Engineer: What surface of the target does this nanobody cover?

Analyst: Mostly a helical face of a PilZ domain-containing protein from unclassified Betaproteobacteria, plus a neighbouring strand-and-loop patch and the N-terminus. All structures and binding changes here come from computation, not measurement.

Engineer: The target sequence is: MRNRELRGEARISVRQRGTLKAEIDWFPCLIQDMSGSGFLVLCSREVVVGQVLDFRCELFPGKRLECKIEVRHVSDAGVGTRIVEIDQRGADLCQLYLQEQYSERLNRSG

The starting nanobody is: DVQLQASGGGSVQAGGSLRLSCVASQNIDSIFNMGWYRQVPGSQRERVALISRNLEVYAGSVEGRFTISRDNAKNSIYLQMNNLKPEDSAVYYCRALKDRHYWGQGTQVTVSS

The predicted pose of the binder on its target:
């Protein structure tokens, strides 16, 4: 596993459900890929570049990631975001998840 | 290379407890992802628990019964296994994840009904 993958800097395709909050309402999204710095998500609710959203995703049984993300681009491929606020527990959870995903993909391909 | 030595396995009655230990050959402060896996012959190795510096995650089947812990000063991780069930019987392996997986030799846990 390369150093970028150990640090969670490489993107990995996933199919993970999450939720986003704009103002007061939570709404669902599908995470298409992720890294330790951001997510590509699909959601039916309109969002705009620069918008900051609350984000939640259960990455392991009983372990929910919570952070704030900023919309960086919106296209037919989805909504590209970057993490703008995350505590140490959330960052560790994300890194742990990403490392497991990278290592599982290597095992499948081998 | 990281060398890992697991110990603490044995035979117990259902409802009993065991504590597994894993000692690393080098300082584990820099190893973010360590954990315990288990394997029954003929099946794939399954993840039991992971530990980062301050975060633990568990397989659903062991949550509430098993506790993973980490002592960087002793270069060790542990798995406290309580309320053991026959389905917990397996060879338990500790693992460190760095550039690749580093596995211990495993320690047998046998739980009889």
């Amino acid at each position: 596993m390369r150093n970028r993958e150990l640090r969670g800097e490489a993107r990995i395709s996933v199919r993970q459900r999450g939720t986003l909050k704009a103002e007061i309402d939570w709404f669902p999204c599908l995470i298409q890929d992720m890294s330790g710095s951001g997510f590509l998500v699909l959601c039916s609710r309109e969002v705009v570049v620069g918008q900051v959203l609350d984000f939640r995703c259960e990455l392991f049984p009983g372990k929910r990631l919570e952070c704030k993300i900023e919309v960086r681009h919106v296209s037919d491929a989805g909504v590209g975001t970057r993490i703008v606020e995350i505590d140490q527990r959330g960052a560790d959870l994300c890194q742990l998840y990403l490392q497991e995903q990278y290592s599982e993909r290597l095992n499948r391909s081998g | 290379d990281v060398q890992l030595q697991a110990s603490g396995g044995g035979s117990v009655q259902a409802g009993g407890s065991l504590r597994l230990s894993c000692v690393a050959s080098q300082n584990i402060d820099s190893i973010f992802n360590m954990g315990w896996y288990r394997q029954v012959p003929g099946s794939q190795r399954e993840r039991v628990a992971l530990i980062s510096r301050n975060l633990e995650v568990y397989a659903g089947s062991v949550e509430g019964r098993f506790t993973i812990s980490r002592d960087n000063a002793k270069n060790s991780i542990y798995l406290q296994m309580n309320n053991l069930k026959p389905e917990d019987s397996a060879v338990y392996y500790c693992r460190a994840l760095k550039d690749r997986h580093y596995w211990g030799q495993g320690t047998q846990v046998t739980v009889s009904s």

Numbering runs sequentially along each chain, not by an antibody scheme. Each round modifies the baseline, the best design so far.

The first round is K98L+H101V in CDR3. Lys98 grazes target Met1 and Leu6, and His101 grazes Ser103 and Asn107. Does the variant gain or lose affinity?

Analyst: Neither; predicted affinity is conserved, and the baseline stays. Both replacements remain marginal, suggesting that hydrophobic side chains find little to grip here.

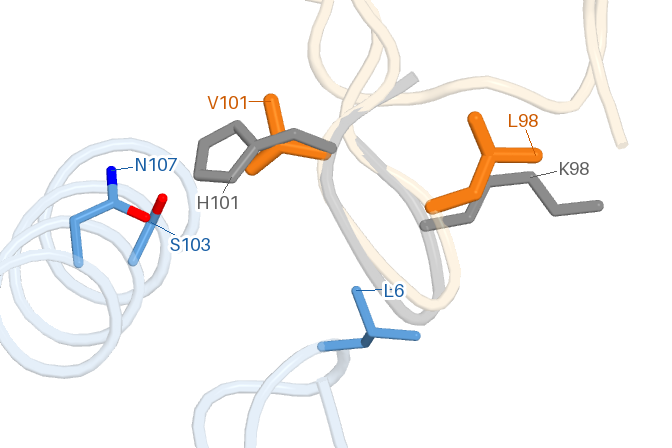
K98L+H101V near target Leu6, Ser103 and Asn107, with old side chains gray, new ones orange and target residues blue. Only one of the repeated predictions is pictured each time, with dashes for its possible hydrogen bonds; the discussion ignores those that don't recur across predictions.

Engineer: Ser52 in CDR2 only brushes target Asp92. Could S52F weaken the interaction?

Analyst: Unlikely; it is predicted to stay similar, and isn't kept. Phe52 lies against target Asp92, Gln95 and Leu96, but the binder's Phe32 loses those same contacts. One ring apparently just replaces another.

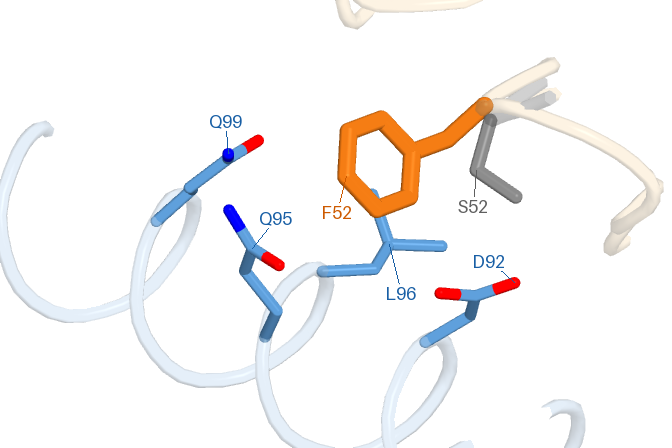
S52F with target Asp92, Gln95, Leu96 and Gln99.

Engineer: In CDR2, Leu55 rests on target Asp92, Leu93 and Leu96, while Tyr58 skims Pro61. Tell me whether L55H+Y58H improves affinity.

Analyst: No, predicted affinity drops sharply, and no reliable binding arrangement emerges. A histidine ring may fit poorly beside the target's leucines, but either mutation could be responsible.

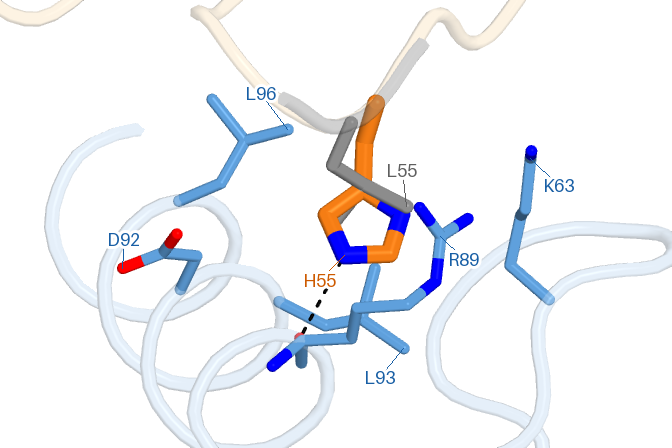
L55H with target Lys63, Arg89, Asp92, Leu93 and Leu96.

Engineer: Phe32 in CDR1 covers target Asp92, Gln95 and Leu96, and the binder's Asp99 hydrogen-bonds to target Met1, backbone to backbone. How does F32V+D99N stack up against the baseline?

Analyst: Far behind it, as predicted here. Val32 reaches only Gln95, and Asn99 loses the backbone bond. Either loss could matter.

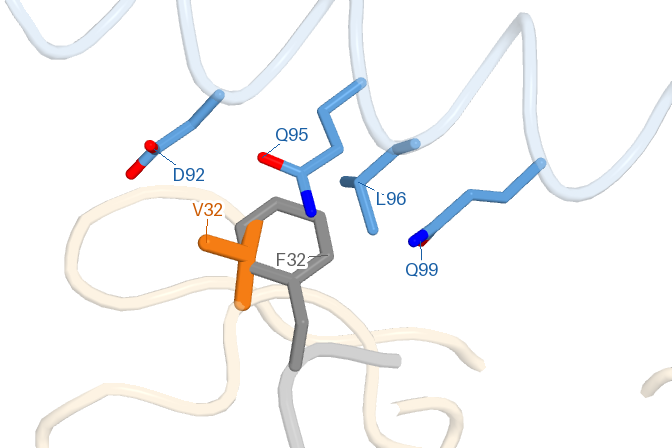
F32V with target Asp92, Gln95, Leu96 and Gln99.

Engineer: Asn54 in CDR2 has no lasting contact with the target. Gain, loss or no change from N54I?

Analyst: No change is predicted, so it isn't adopted. Ile54 meets target Gln88 and Arg89, with a backbone hydrogen bond to Arg89, and binder Ser52 bonds to Asp92. The contacts don't explain the flat result.

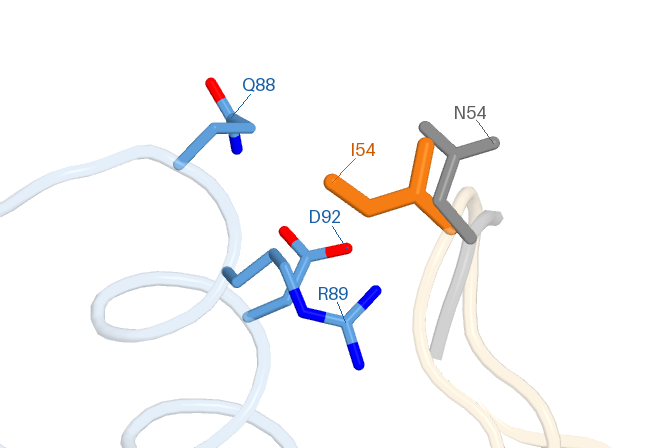
N54I with target Gln88, Arg89 and Asp92.

Engineer: N54Y+H101N changes the same unengaged Asn54, plus His101 at the fringe of target Ser103 and Asn107. Is affinity gained or lost?

Analyst: Neither, by the prediction, and the baseline holds. Tyr54 leans on target Gln88 and Asp92 and makes backbone hydrogen bonds to Arg89 and Asp92. Asn101 bonds to Ser103. These polar contacts may only repay the cost of displacing water, or the mutations may offset each other.

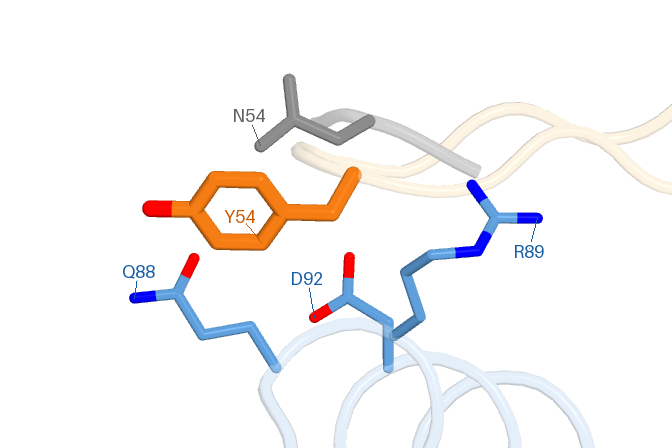
N54Y with target Gln88, Arg89 and Asp92.

Engineer: Could F32V alone weaken the interaction, replacing the ring over target Asp92, Gln95 and Leu96?

Analyst: Yes, it is expected to weaken it greatly, even without D99N. Val32 hardly reaches Gln95, and binder Leu55 and Val57 each lose a contact. Valine is hydrophobic but probably too short to cover this stretch of helix.

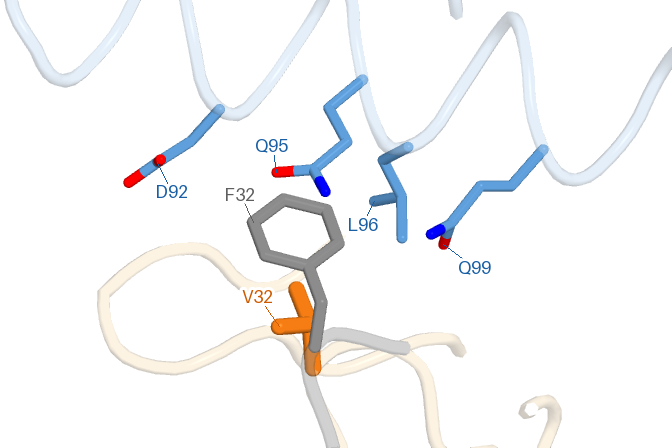
F32V with target Asp92, Gln95, Leu96 and Gln99.

Engineer: Asn33 in CDR1 touches target Leu96 and hydrogen-bonds to Gln99 and Glu100. Leu97 in CDR3 sits against target Met1, Gln99 and Ser103. Does N33D+L97R improve affinity?

Analyst: No, computed affinity falls steeply, leaving no dependable model of the complex. Asp33 could repel Glu100, and Arg97 could crowd a site that suits leucine. This round can't separate the two.

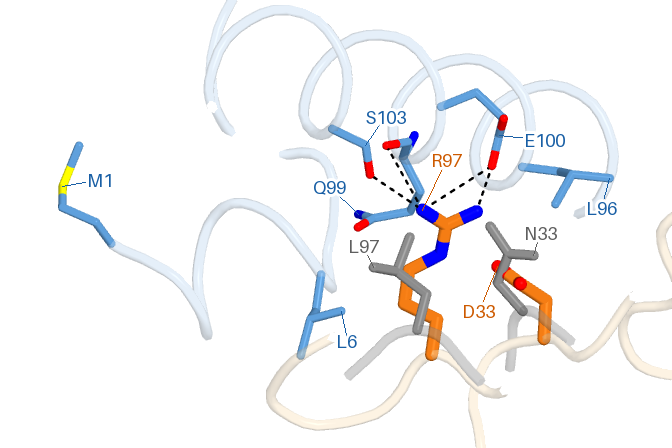
N33D+L97R with target Met1, Leu6, Leu96, Gln99, Glu100 and Ser103.

Engineer: Leu55 contacts target Asp92, Leu93 and Leu96, while His101 just reaches Ser103 and Asn107. How does L55N+H101R compare with the baseline?

Analyst: It is predicted to be ahead, and becomes the baseline. Asn55 hydrogen-bonds to the backbone of target Arg89 while still touching Leu93. Arg101 lies along Ser103 and Asn107, bonding to both, and binder Asn54 now bonds to Asp92. Well-placed polar groups seem to suit both ends of this face, though neither mutation can be credited alone.

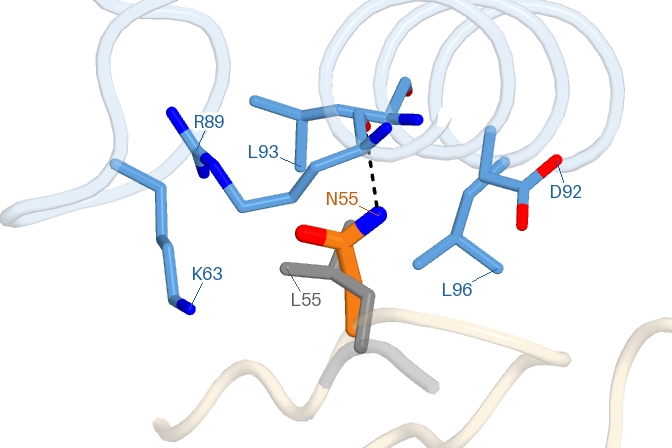
L55N with target Lys63, Arg89, Asp92, Leu93 and Leu96.

Engineer: Phe32 now spans target Asp92, Gln95, Leu96 and Gln99. Gain, loss or no change from F32D?

Analyst: A large predicted loss. Asp32 holds no stable contact. It gives up the ring's broad surface, and its charge probably sits badly near target Asp92 and Leu96.

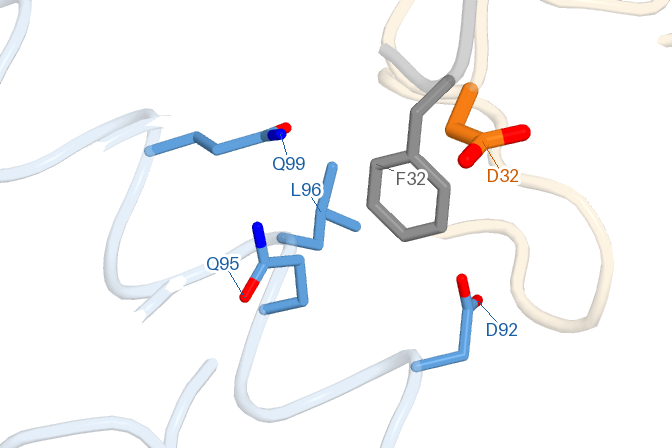
F32D with target Asp92, Gln95, Leu96 and Gln99.

Engineer: F32D+V57T removes that ring along with CDR2's Val57, which touches target Phe60, Lys63 and Leu96. Does it gain or lose affinity?

Analyst: It loses heavily in the prediction. Asp32 is again disengaged, and Thr57 keeps Phe60 and Lys63 but not Leu96. F32D alone already does severe damage, so threonine's effect is unclear.

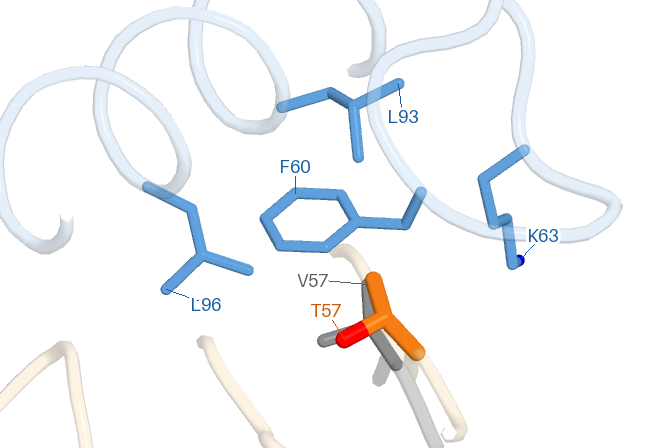
V57T with target Phe60, Lys63, Leu93 and Leu96.

Engineer: F32S+R95Q replaces the same ring and CDR3's Arg95, which forms a salt bridge with target Glu100. Could that weaken the interaction?

Analyst: Yes, severe weakening is predicted. Ser32 offers only a hydrogen bond to target Gln99, and binder Gln95 loses touch. Binder Arg101 picks up a salt bridge to Glu100, but framework Tyr37 loses its bond there. Lost packing and lost charge may both contribute.

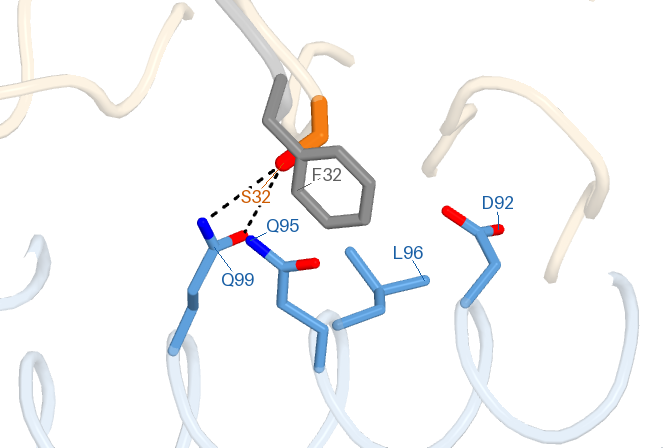
F32S with target Asp92, Gln95, Leu96 and Gln99.

Engineer: Asn33 touches target Leu96 and bonds to Gln99 and Glu100. Tell me whether N33G improves affinity.

Analyst: No, modelled affinity drops. Gly33 manages just a backbone bond to Gln99. The salt bridges from binder Arg95 to Glu100 and framework Arg47 to Glu104 also disappear, so the asparagine probably helps organize the surrounding polar network.

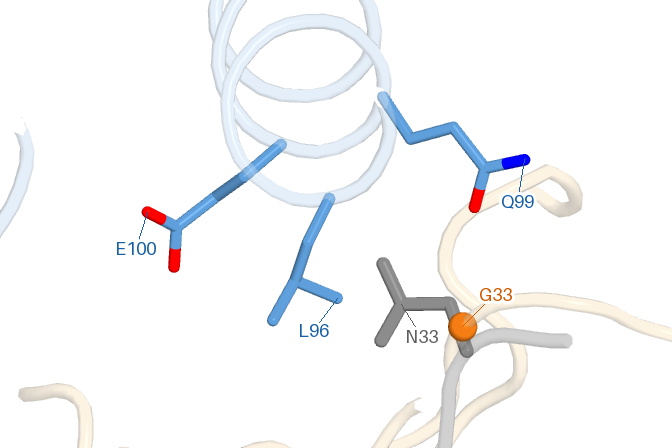
N33G with target Leu96, Gln99 and Glu100.

Engineer: Leu97 nestles against target Met1, Gln99 and Ser103. How does L97M stack up?

Analyst: Behind the baseline in predicted binding. Met97 keeps only Ser103. Binder Asp99 loses its backbone bond to Met1, and Arg101 lets go of Ser103. Leucine's branched shape may hold CDR3 in place better than a flexible chain does.

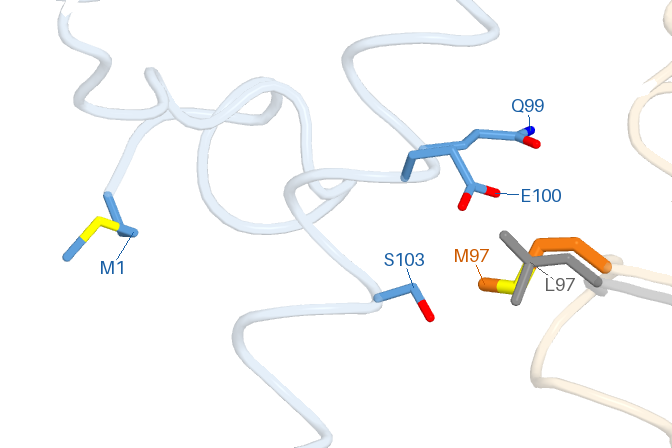
L97M with target Met1, Gln99, Glu100 and Ser103.

Engineer: Arg53 in CDR2 lightly touches target Gln88 and Asp92. Gain, loss or no change from R53K?

Analyst: No change in computed binding, so arginine stays. Lys53 keeps the charge and the same faint contacts, as befits a conservative swap at the periphery.

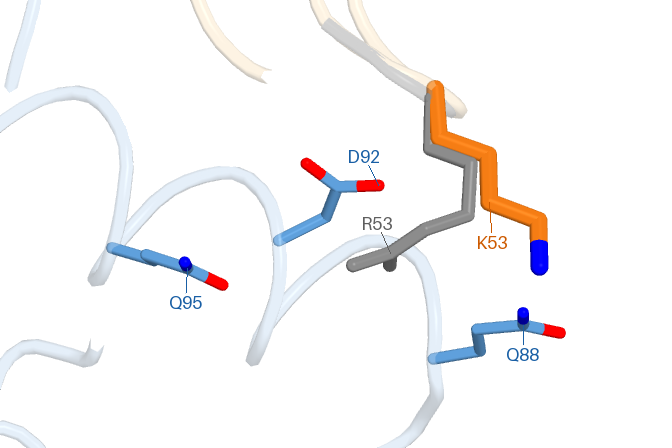
R53K with target Gln88, Asp92 and Gln95.

Engineer: Ser52 now touches target Leu96, and Leu97 still meets Met1, Gln99 and Ser103. Does S52N+L97F gain or lose affinity?

Analyst: It is predicted to lose a great deal, and no trustworthy pose is found. Phenylalanine may be too bulky at 97, but a contribution from Asn52 can't be excluded.

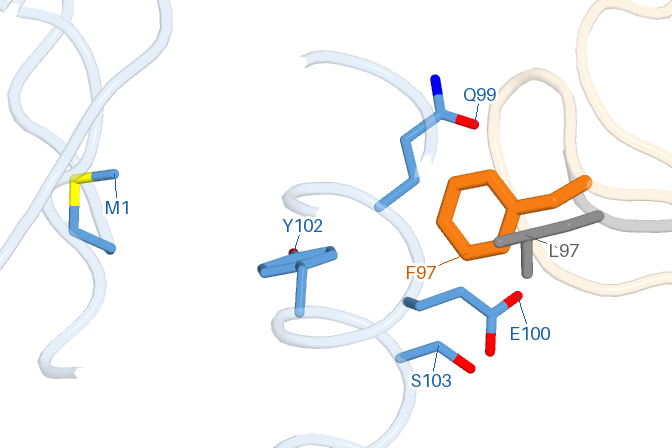
L97F with target Met1, Gln99, Glu100, Tyr102 and Ser103.

Engineer: Val57 sits among target Phe60, Lys63 and Leu96. Could V57F weaken the interaction?

Analyst: Yes, drastically, according to the prediction. Phe57 touches Phe60 and Pro61 but leaves Lys63 and Leu96, and binder Arg47 loses its salt bridge to Glu104. The ring seems too large for the valine's niche.

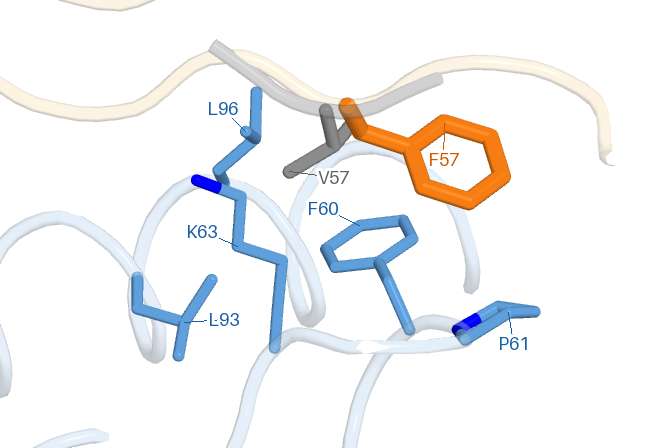
V57F with target Phe60, Pro61, Lys63, Leu93 and Leu96.

Engineer: Does L97Y, at the leucine against target Met1, Gln99 and Ser103, improve affinity?

Analyst: No, predicted affinity plunges. Tyr97 retains Gln99 and Ser103 but loses Met1, and binder Asp99's backbone bond to Met1 goes too. As with methionine, a different shape appears to disturb the hold on the target's N-terminus.

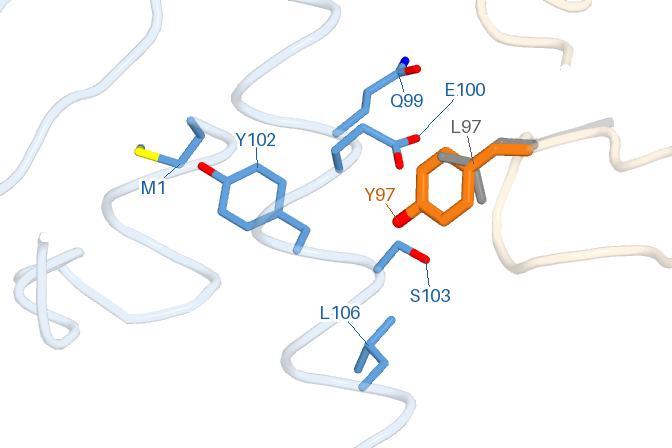
L97Y with target Met1, Gln99, Glu100, Tyr102, Ser103 and Leu106.

Engineer: Asn54 now touches target Gln88 and Asp92, bonding to Asp92 through side chain and backbone. How does N54Y compare with this baseline?

Analyst: It comes out ahead in the prediction and is kept. Tyr54 preserves the packing and the backbone bond to Asp92, and adds a hydrogen bond to Gln88. It made no difference when paired with H101N, so its benefit may depend on context, perhaps on neighbouring Asn55 positioning the loop.

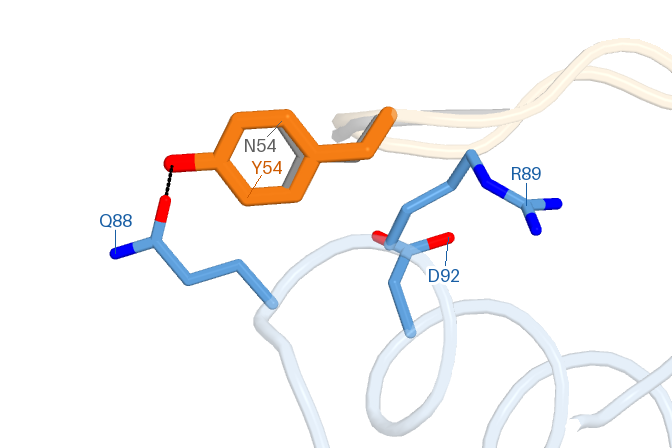
N54Y with target Gln88, Arg89 and Asp92.

Engineer: Which design is best overall?

Analyst: The one carrying N54Y+L55N+H101R. It is predicted to bind better than the start, with a confidently modelled interface. Its sequence is: DVQLQASGGGSVQAGGSLRLSCVASQNIDSIFNMGWYRQVPGSQRERVALISRYNEVYAGSVEGRFTISRDNAKNSIYLQMNNLKPEDSAVYYCRALKDRRYWGQGTQVTVSS

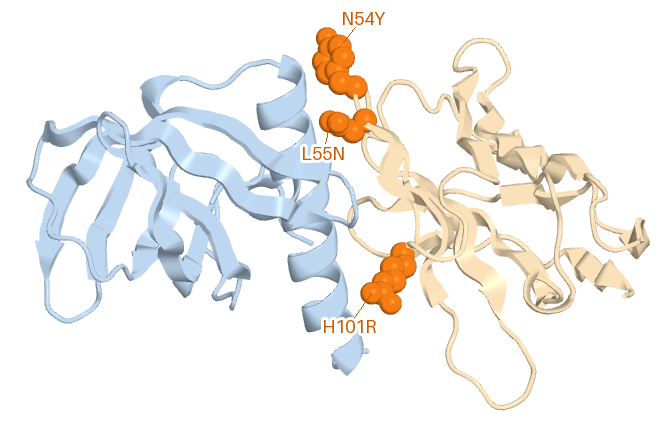
The final complex, with the target pale blue, the binder pale orange and side chains that differ from the start as orange spheres.

Engineer: So what does this target want from a binder?

Analyst: The predictions favor a closely fitted core. Binder position 32 wants a large ring like phenylalanine over target Leu96 and its neighbours. Position 57 suits a compact valine beside target Phe60, and 97 suits leucine against Met1. Target Glu100 is held by binder Asn33, Tyr37, Arg47 and Arg95, though only Asn33 is tested alone.

At the edges, they favor hydrogen-bonding side chains: binder Tyr54 and Asn55 toward target Gln88, Arg89 and Asp92, together with Arg101 along Ser103 and Asn107. They argue against small or acidic residues at 32, glycine at 33, a bulky ring at 57, and methionine or aromatics at 97. Extra contacts alone are no guarantee of better predicted binding, especially when they displace existing ones.